A tryptophan, with its broad ring and single hydrogen-bond donor, stands out on the helical surface of the bacterial sulfurtransferase TusA. Around it lie nonpolar side chains, a loop carrying a cysteine and a proline, and a few lysines and aspartates. This is the site our nanobody faces.

The target sequence: MKIDQTIDIEKEHRSMKIDQTIDCIGVFCPMPIIKTKLALDVMKSGEVLEILADDAGFEKDLPAWCSSSGEKFIEIKKEGSTIKGYVMKK

The starting nanobody: QLQLVESGGGLVQAGGSLRLSCTASGSTLNMGWFRQGPGKEREFVASIFVPSGTTYYADSVKGRFTISRDNAKNTLYLQMNSLKSEDTAVYYCAAIRGDDFDGEYPHWGKGTRVTVSS

The predicted pose of the binder on its target:
Amino acid sequence: MKIDQTIDIEKEHRSMKIDQTIDCIGVFCPMPIIKTKLALDVMKSGEVLEILADDAGFEKDLPAWCSSSGEKFIEIKKEGSTIKGYVMKK
Amino acid sequence: QLQLVESGGGLVQAGGSLRLSCTASGSTLNMGWFRQGPGKEREFVASIFVPSGTTYYADSVKGRFTISRDNAKNTLYLQMNSLKSEDTAVYYCAAIRGDDFDGEYPHWGKGTRVTVSS
């Protein structure tokens, strides 16, 4: 039983390991995307970047930018007015 | 060097309409319109994020102005309806390229003048 619970916990941590977080709260378009690009430029392939933003447009801009730039969009999570974006460095 | 060339400014009566254009000499990540009225600081009017097409407007123009872009021609438009005397200003096209470092608009046109008479 403990081994099964431990395995489940490890799977959750492996599926959403955050390697870097950048804070773009109070920052408006296009700065959250520019900061995202700059952070990804110094990251290793397979690493995950978390971006915190509160510009409503970010939810739409991030996946569109990832599609055009070739970076891997993971998801958007919303917590109140905060938009959390997740991108994997290819 | 990215070049931005505005056109479409002129004299118009209050309640009228004008359409401004701005042609960019190369690709852009974000394009916008700013304006500077007599004795005022330059202020944001509207912008568009090129990859998503998402648009942003200053509260003072929301519902009256529409920003749009022809991606094939690298041309930005501002349709200005229901013009008021307070819209009198020099309108500047501005842009950010994808390789710019800080997100402040480093590329500016020379501006086109809009005068709204009562």

Every structure and change in binding described here comes from computation, with nothing measured in the lab. Numbering runs sequentially along each chain and follows no antibody scheme.

At the start, the binder's Phe49 lies against the target's Cys29, Pro30, Ile33, Asp61 and Trp65, while its Ser52, Thr54 and Tyr56 all hydrogen-bond to target Asp61. Each step makes one or two replacements in the reference, the best design so far.

## Step 1: G98E

With G98E in place, the binder is predicted to outbind the starting design. Gly98 only grazes target Lys37, whereas glutamate rests against that lysine and hydrogen-bonds to target Trp65. A carboxylate plausibly suits a spot between a positive charge and an indole NH. Glu98 joins the reference.

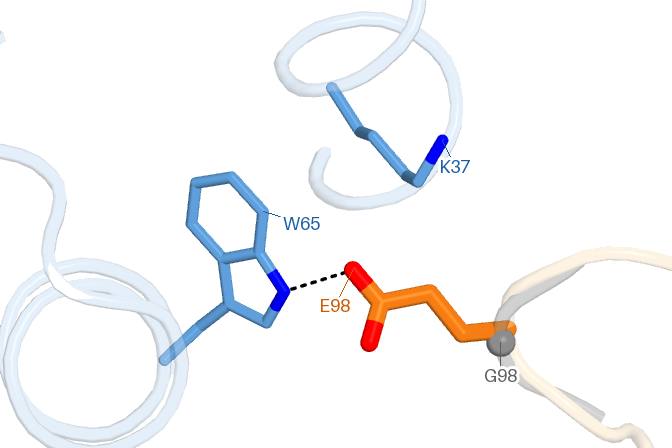
G98E beside Lys37 and Trp65, with the old side chain in gray, the new one in orange and target residues in blue. In every panel, a dashed line is a polar contact in that particular model; some don't hold up in repeat predictions, and the text doesn't count them.

## Step 2: Y56R

For the Y56R variant, the computed strength of binding grows. Tyr56 touches target Cys29 and hydrogen-bonds to Asp55 and Asp61, while arginine merely brushes target Phe28 and Cys29. These contacts don't explain the gain, though attraction to the nearby aspartates may contribute. Arg56 is carried forward.

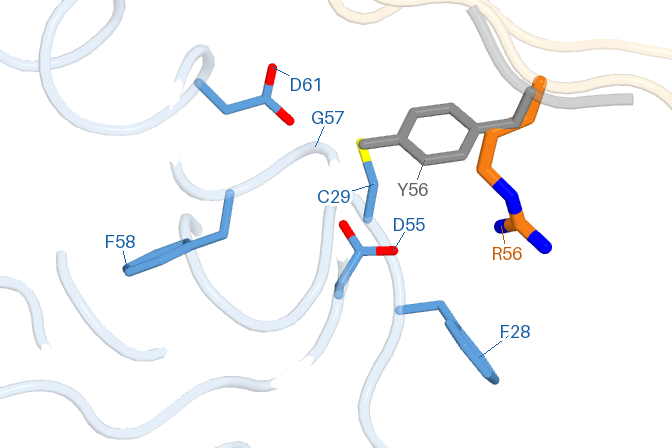
Y56R with target Phe28, Cys29, Asp55 and Asp61.

## Step 3: F49N and S52M

Per the model, F49N with S52M probably impairs recognition of the target severely. The pair removes both the ring that spans target Pro30, Ile33 and Trp65 and a hydroxyl bonded to Asp61. The variant cannot be placed reliably, and the blame cannot be divided. Neither replacement is kept.

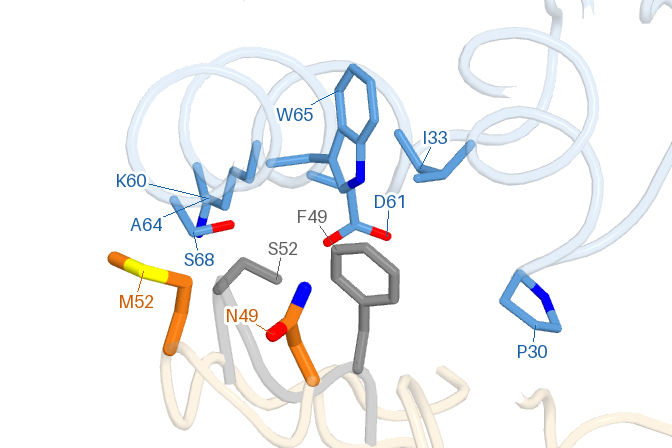
F49N and S52M among target Pro30, Ile33, Asp61 and Trp65.

## Step 4: S52R

With S52R alone, the modelled binder falls far short of the reference. Ser52 sits against target Asp61 and hydrogen-bonds to it, while the arginine variant finds no convincing position on the target. Its charge complements aspartate, but the long side chain may simply not fit. Serine stays.

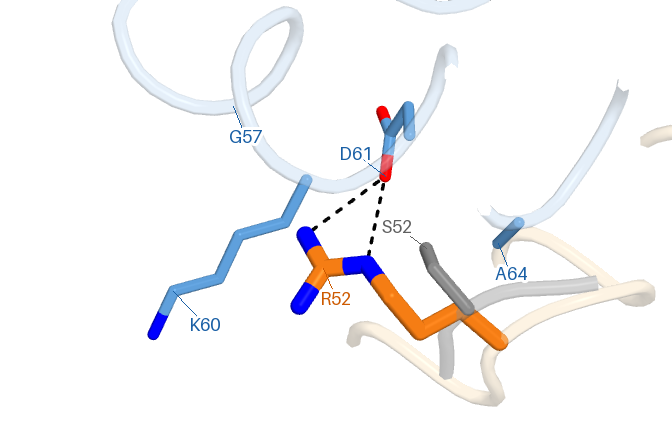
S52R near target Gly57, Lys60, Asp61 and Ala64.

## Step 5: N30L and G103F

For the variant with N30L and G103F, predicted binding weakens. Leu30 meets target Pro30 as asparagine does, and Phe103 only skims target Met31, where glycine skims both Met31 and Ile34. Target Trp65 gains packing from binder Glu98 but loses it from Phe49. Added bulk at either position may nudge the binder aside, and both replacements are dropped.

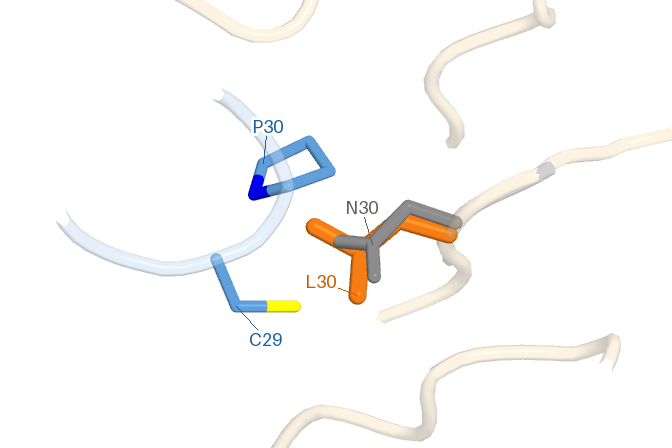
N30L beside target Cys29 and Pro30.

## Step 6: R56Y and Y105N

The model suggests that R56Y with Y105N greatly impairs recognition. The restored tyrosine touches target Cys29 and Gly57 and hydrogen-bonds to Asp61, while binder position 105 has no lasting contact before or after. Elsewhere, Glu98 loses its hold on target Lys37 and Trp65, which may account for part of the drop. The reference stands.

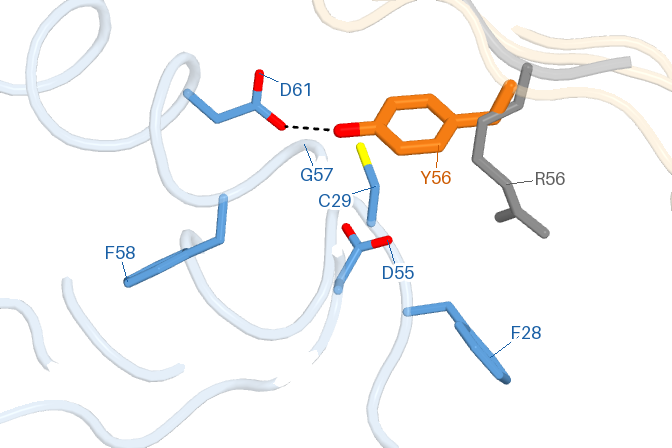
R56Y with target Cys29, Asp55, Gly57 and Asp61.

## Step 7: F49Y and G103D

Carrying F49Y and G103D, the binder is expected to underperform the reference badly, and no trustworthy complex emerges. Tyrosine adds a hydroxyl to a ring already surrounded by target residues, and aspartate brings a charge near the target's nonpolar Met31 and Ile34. Either could be costly, and neither is retained.

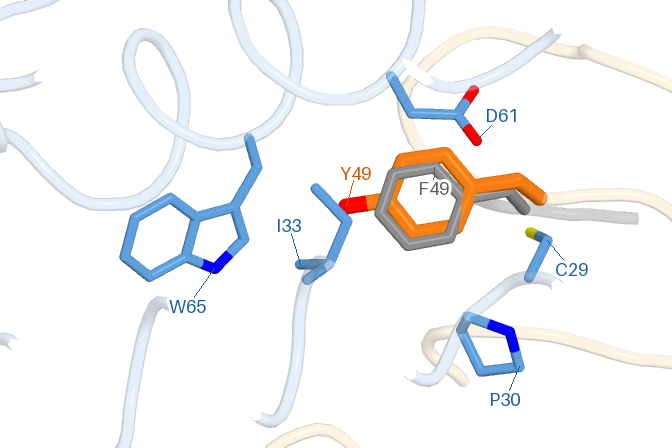
F49Y among target Cys29, Pro30, Ile33, Asp61 and Trp65.

## Step 8: F49L

For the F49L variant, computed binding strength shrinks sharply. Leucine still reaches target Cys29 and Asp61 but loses Pro30, Ile33 and Trp65. Binder Leu29 picks up Ile33, and Ser52 gains a backbone hydrogen bond with target Lys60, without making up the difference. Being nonpolar seems insufficient here, so Phe49 remains.

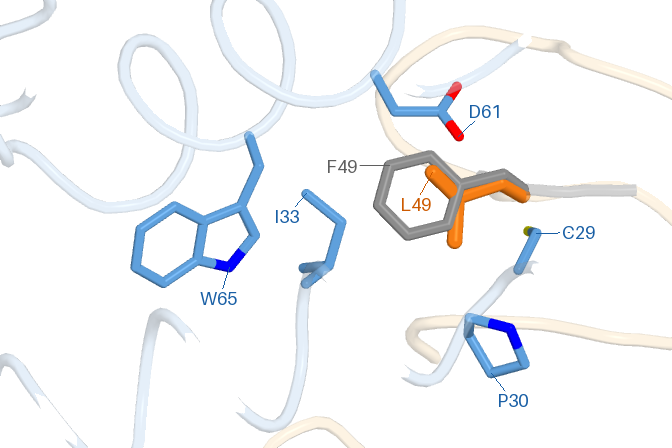
F49L facing target Cys29, Pro30, Ile33, Asp61 and Trp65.

## Step 9: F49I

According to the model, F49I probably does great harm to recognition, leaving the binder's placement uncertain. Isoleucine branches close to the backbone and presumably cannot stretch from target Cys29 to Trp65 as the flat ring does. It is discarded.

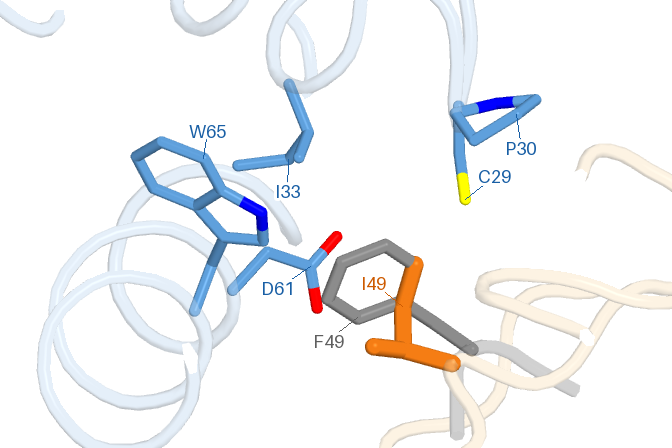
F49I with target Cys29, Pro30, Ile33, Asp61 and Trp65.

## Step 10: F101W

With F101W in place, the binder appears to match the reference in predicted affinity. Phe101 leans on target Leu38, whereas tryptophan makes only glancing contact with Ile34 and Leu38. Close packing here may matter little, and the reference keeps phenylalanine.

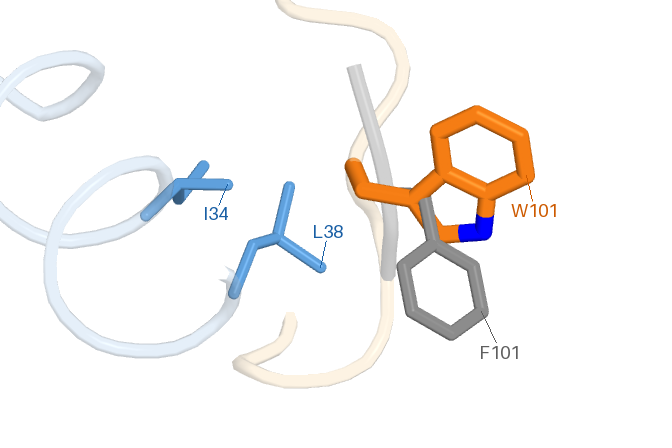
F101W beside target Ile34 and Leu38.

## Step 11: F49L and S52T

For F49L combined with S52T, expected binding strength plunges, and there is no dependable structure to inspect. Threonine retains a hydroxyl that could in principle reach target Asp61, but it does not rescue the leucine. Since F49L is already damaging alone, threonine's own effect remains unknown. Both are set aside.

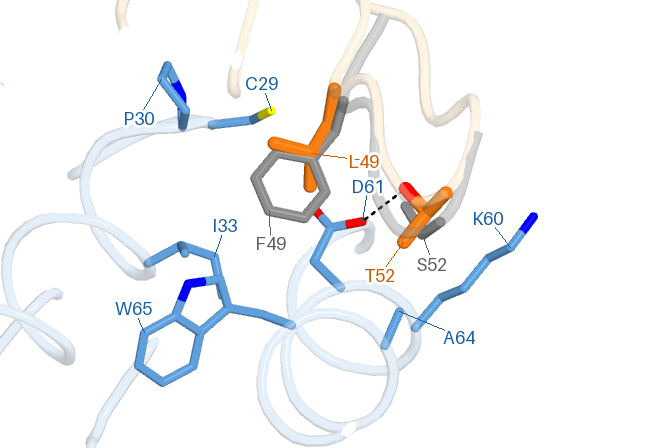
F49L and S52T near target Pro30, Ile33, Lys60, Asp61 and Trp65.

## Step 12: T54H

Per the model, T54H probably leaves recognition intact. Histidine preserves threonine's hydrogen bond to target Asp61 and adds packing against Gly57 and Asp61. The bond may be what counts, since the extra contact brings no clear benefit. Thr54 stays.

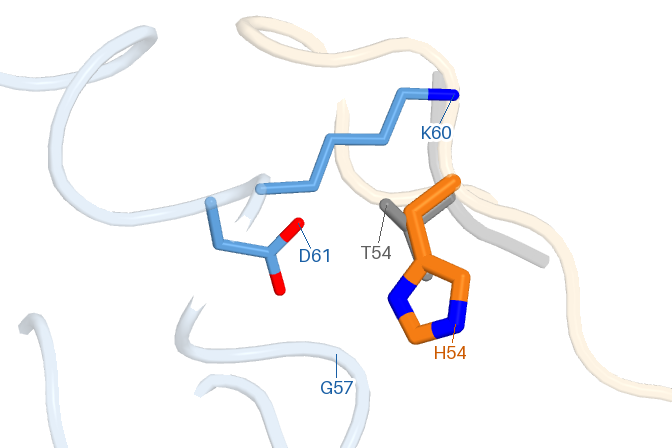
T54H beside target Gly57, Lys60 and Asp61.

## Step 13: N30S

With N30S, the modelled binder comes out level with the reference. Serine rests on target Pro30 just as asparagine does, so the amide looks dispensable. Binder Arg56 also settles against target Cys29 and forms a salt bridge with Asp61, with no evident net gain. The replacement is not adopted.

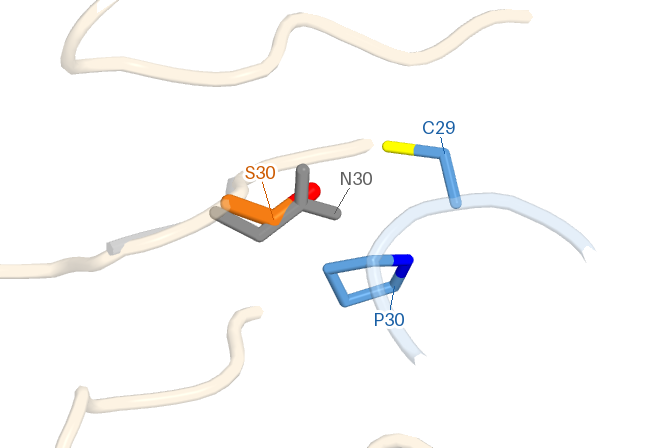
N30S next to target Cys29 and Pro30.

## Step 14: T54W and D99Y

For the variant with T54W and D99Y, predicted binding drops steeply. Trp54 spreads over target Ala56, Gly57 and Lys60 but gives up threonine's hydrogen bond to Asp61. Binder position 99 makes no consistent contact in either form. The lost bond is a plausible cause, though an indirect effect of D99Y is also possible. Neither goes forward.

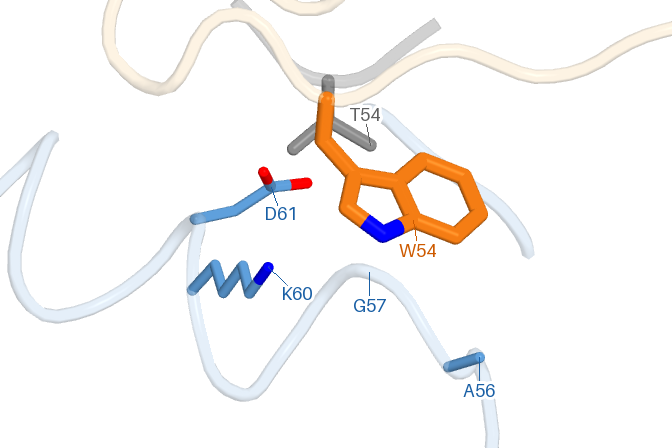
T54W with target Ala56, Gly57, Lys60 and Asp61.

## Step 15: D102G

In the model, D102G probably makes little difference to recognition. Asp102 only brushes target Met31 and Ile34, and glycine still grazes Met31, so there seems little to lose. The reference is unchanged.

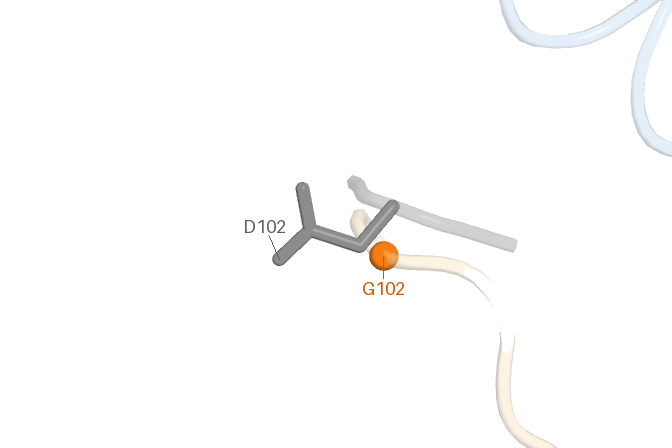
D102G, with no target residue near enough to be drawn.

## Step 16: N30W and S52D

With N30W and S52D in place, the binder is predicted to trail the reference by a wide margin, and its position is unresolved. Tryptophan may crowd target Pro30, while aspartate swaps a hydrogen-bond donor for a negative charge beside target Asp61. The two effects cannot be separated, and both replacements are rejected.

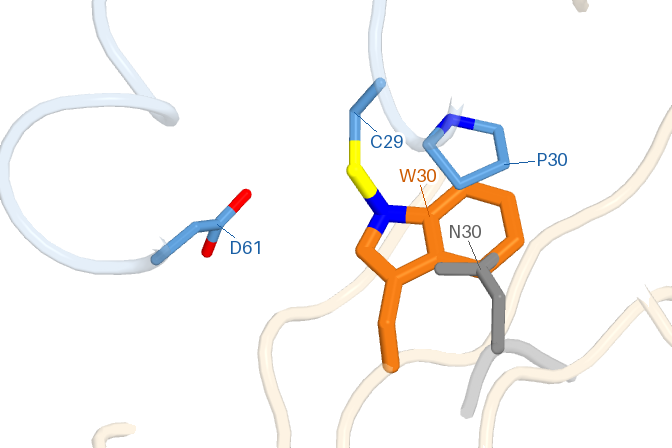
N30W near target Cys29, Pro30 and Asp61.

## Step 17: P51N

For the P51N variant, computed binding is much weaker. Pro51 nestles against target Ala64 and Trp65. Asparagine keeps Ala64 and adds a hydrogen bond to target Ser68, but both it and binder Phe49 lose their packing with Trp65. The rigid proline may hold this stretch of the binder in shape, and it stays.

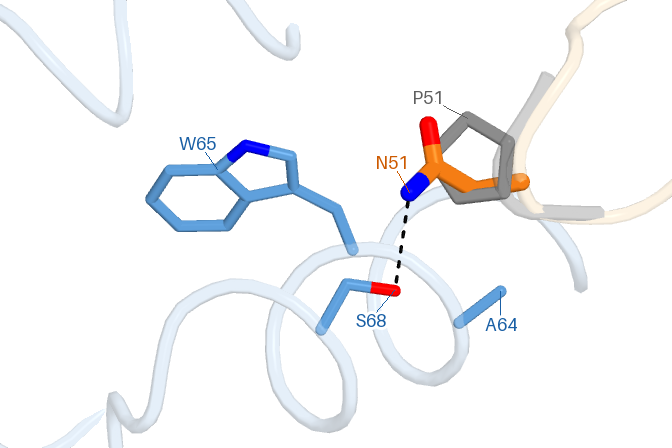
P51N beside target Ala64, Trp65 and Ser68.

## Step 18: N30A and I96F

Per the model, N30A with I96F probably enhances recognition of the target. Ala30 maintains the contact with target Pro30. Ile96 reaches only that proline, but Phe96 also covers target Met31 and Ile34, a nonpolar patch well suited to an aromatic ring.

Elsewhere, binder Arg56 gains contact with target Cys29 and a salt bridge to Asp61, and Glu98 presses against target Trp65. The wider nonpolar coverage is an appealing explanation, but neither replacement is tested alone. Both enter the reference.

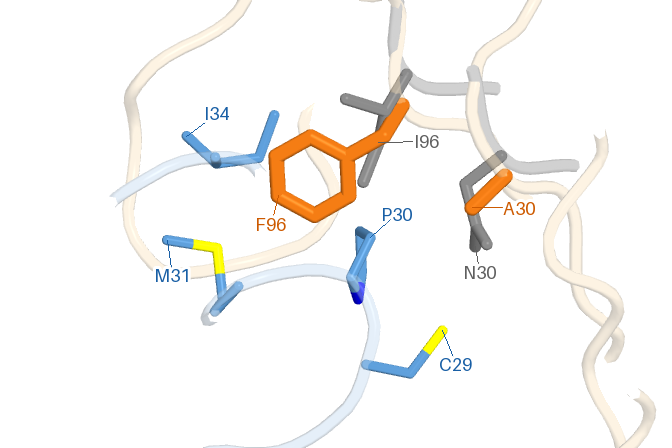
I96F and N30A with target Cys29, Pro30, Met31 and Ile34.

## Step 19: E98G

With E98G, the binder is expected to fall well below the new reference. Glutamate's packing against target Lys37 and Trp65 and its hydrogen bond to Trp65 give way to a faint touch on Lys37. Binder Phe101 gains target Ile34, while Tyr105 loses target Pro30. The reversal supports the reading of step 1, and Glu98 is retained.

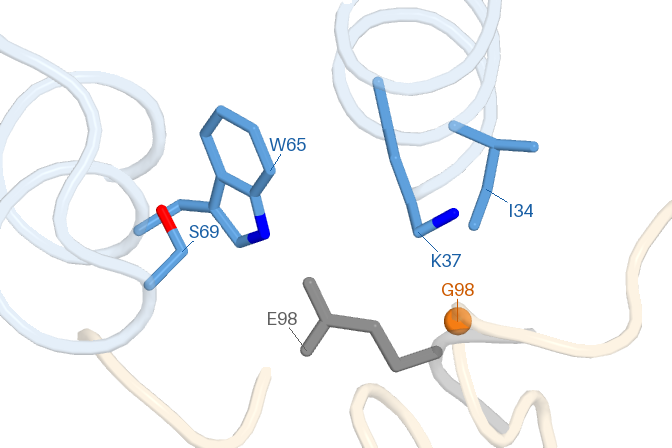
E98G near target Ile34, Lys37, Trp65 and Ser69.

## What TusA wants from a binder

The best design is the one from step 18, carrying N30A, Y56R, I96F and G98E. It is predicted to bind far better than the start, with a confidently modelled interface.

The final sequence: QLQLVESGGGLVQAGGSLRLSCTASGSTLAMGWFRQGPGKEREFVASIFVPSGTTRYADSVKGRFTISRDNAKNTLYLQMNSLKSEDTAVYYCAAFREDDFDGEYPHWGKGTRVTVSS

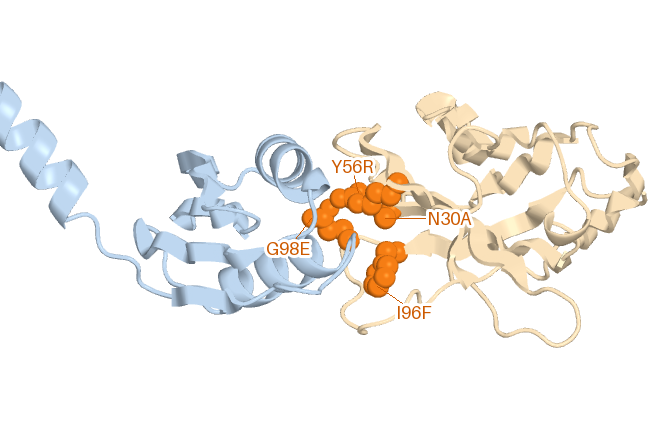
The final complex, with the target in pale blue, the binder in pale orange and side chains that differ from the start as orange spheres.

The predictions favor phenylalanine at binder position 49, bridging the target's Cys29–Pro30 loop and its helical Ile33, Asp61 and Trp65, with proline close by at binder position 51. Every variant that alters either residue fares much worse. They also favor glutamate at position 98, where it can meet both Lys37 and Trp65 of the target.

Around the target's aspartates, the preference is for hydrogen-bond donors and a well-placed positive charge. That means a small serine at binder position 52, threonine or histidine at 54, and arginine at 56, which forms salt bridges with target Asp55 and Asp61 in the final model. Over the target's nonpolar Pro30, Met31 and Ile34, the favored pairing is phenylalanine at 96 with alanine at 30. Binder positions 101 and 102 tolerate the replacements tried.

The predictions argue against aliphatic substitutes at 49, asparagine at 51, arginine at 52 and glycine at 98. More tentatively, because the evidence comes from paired replacements, they also discourage bulk at position 30 and giving up the hydrogen bond from position 54 to target Asp61.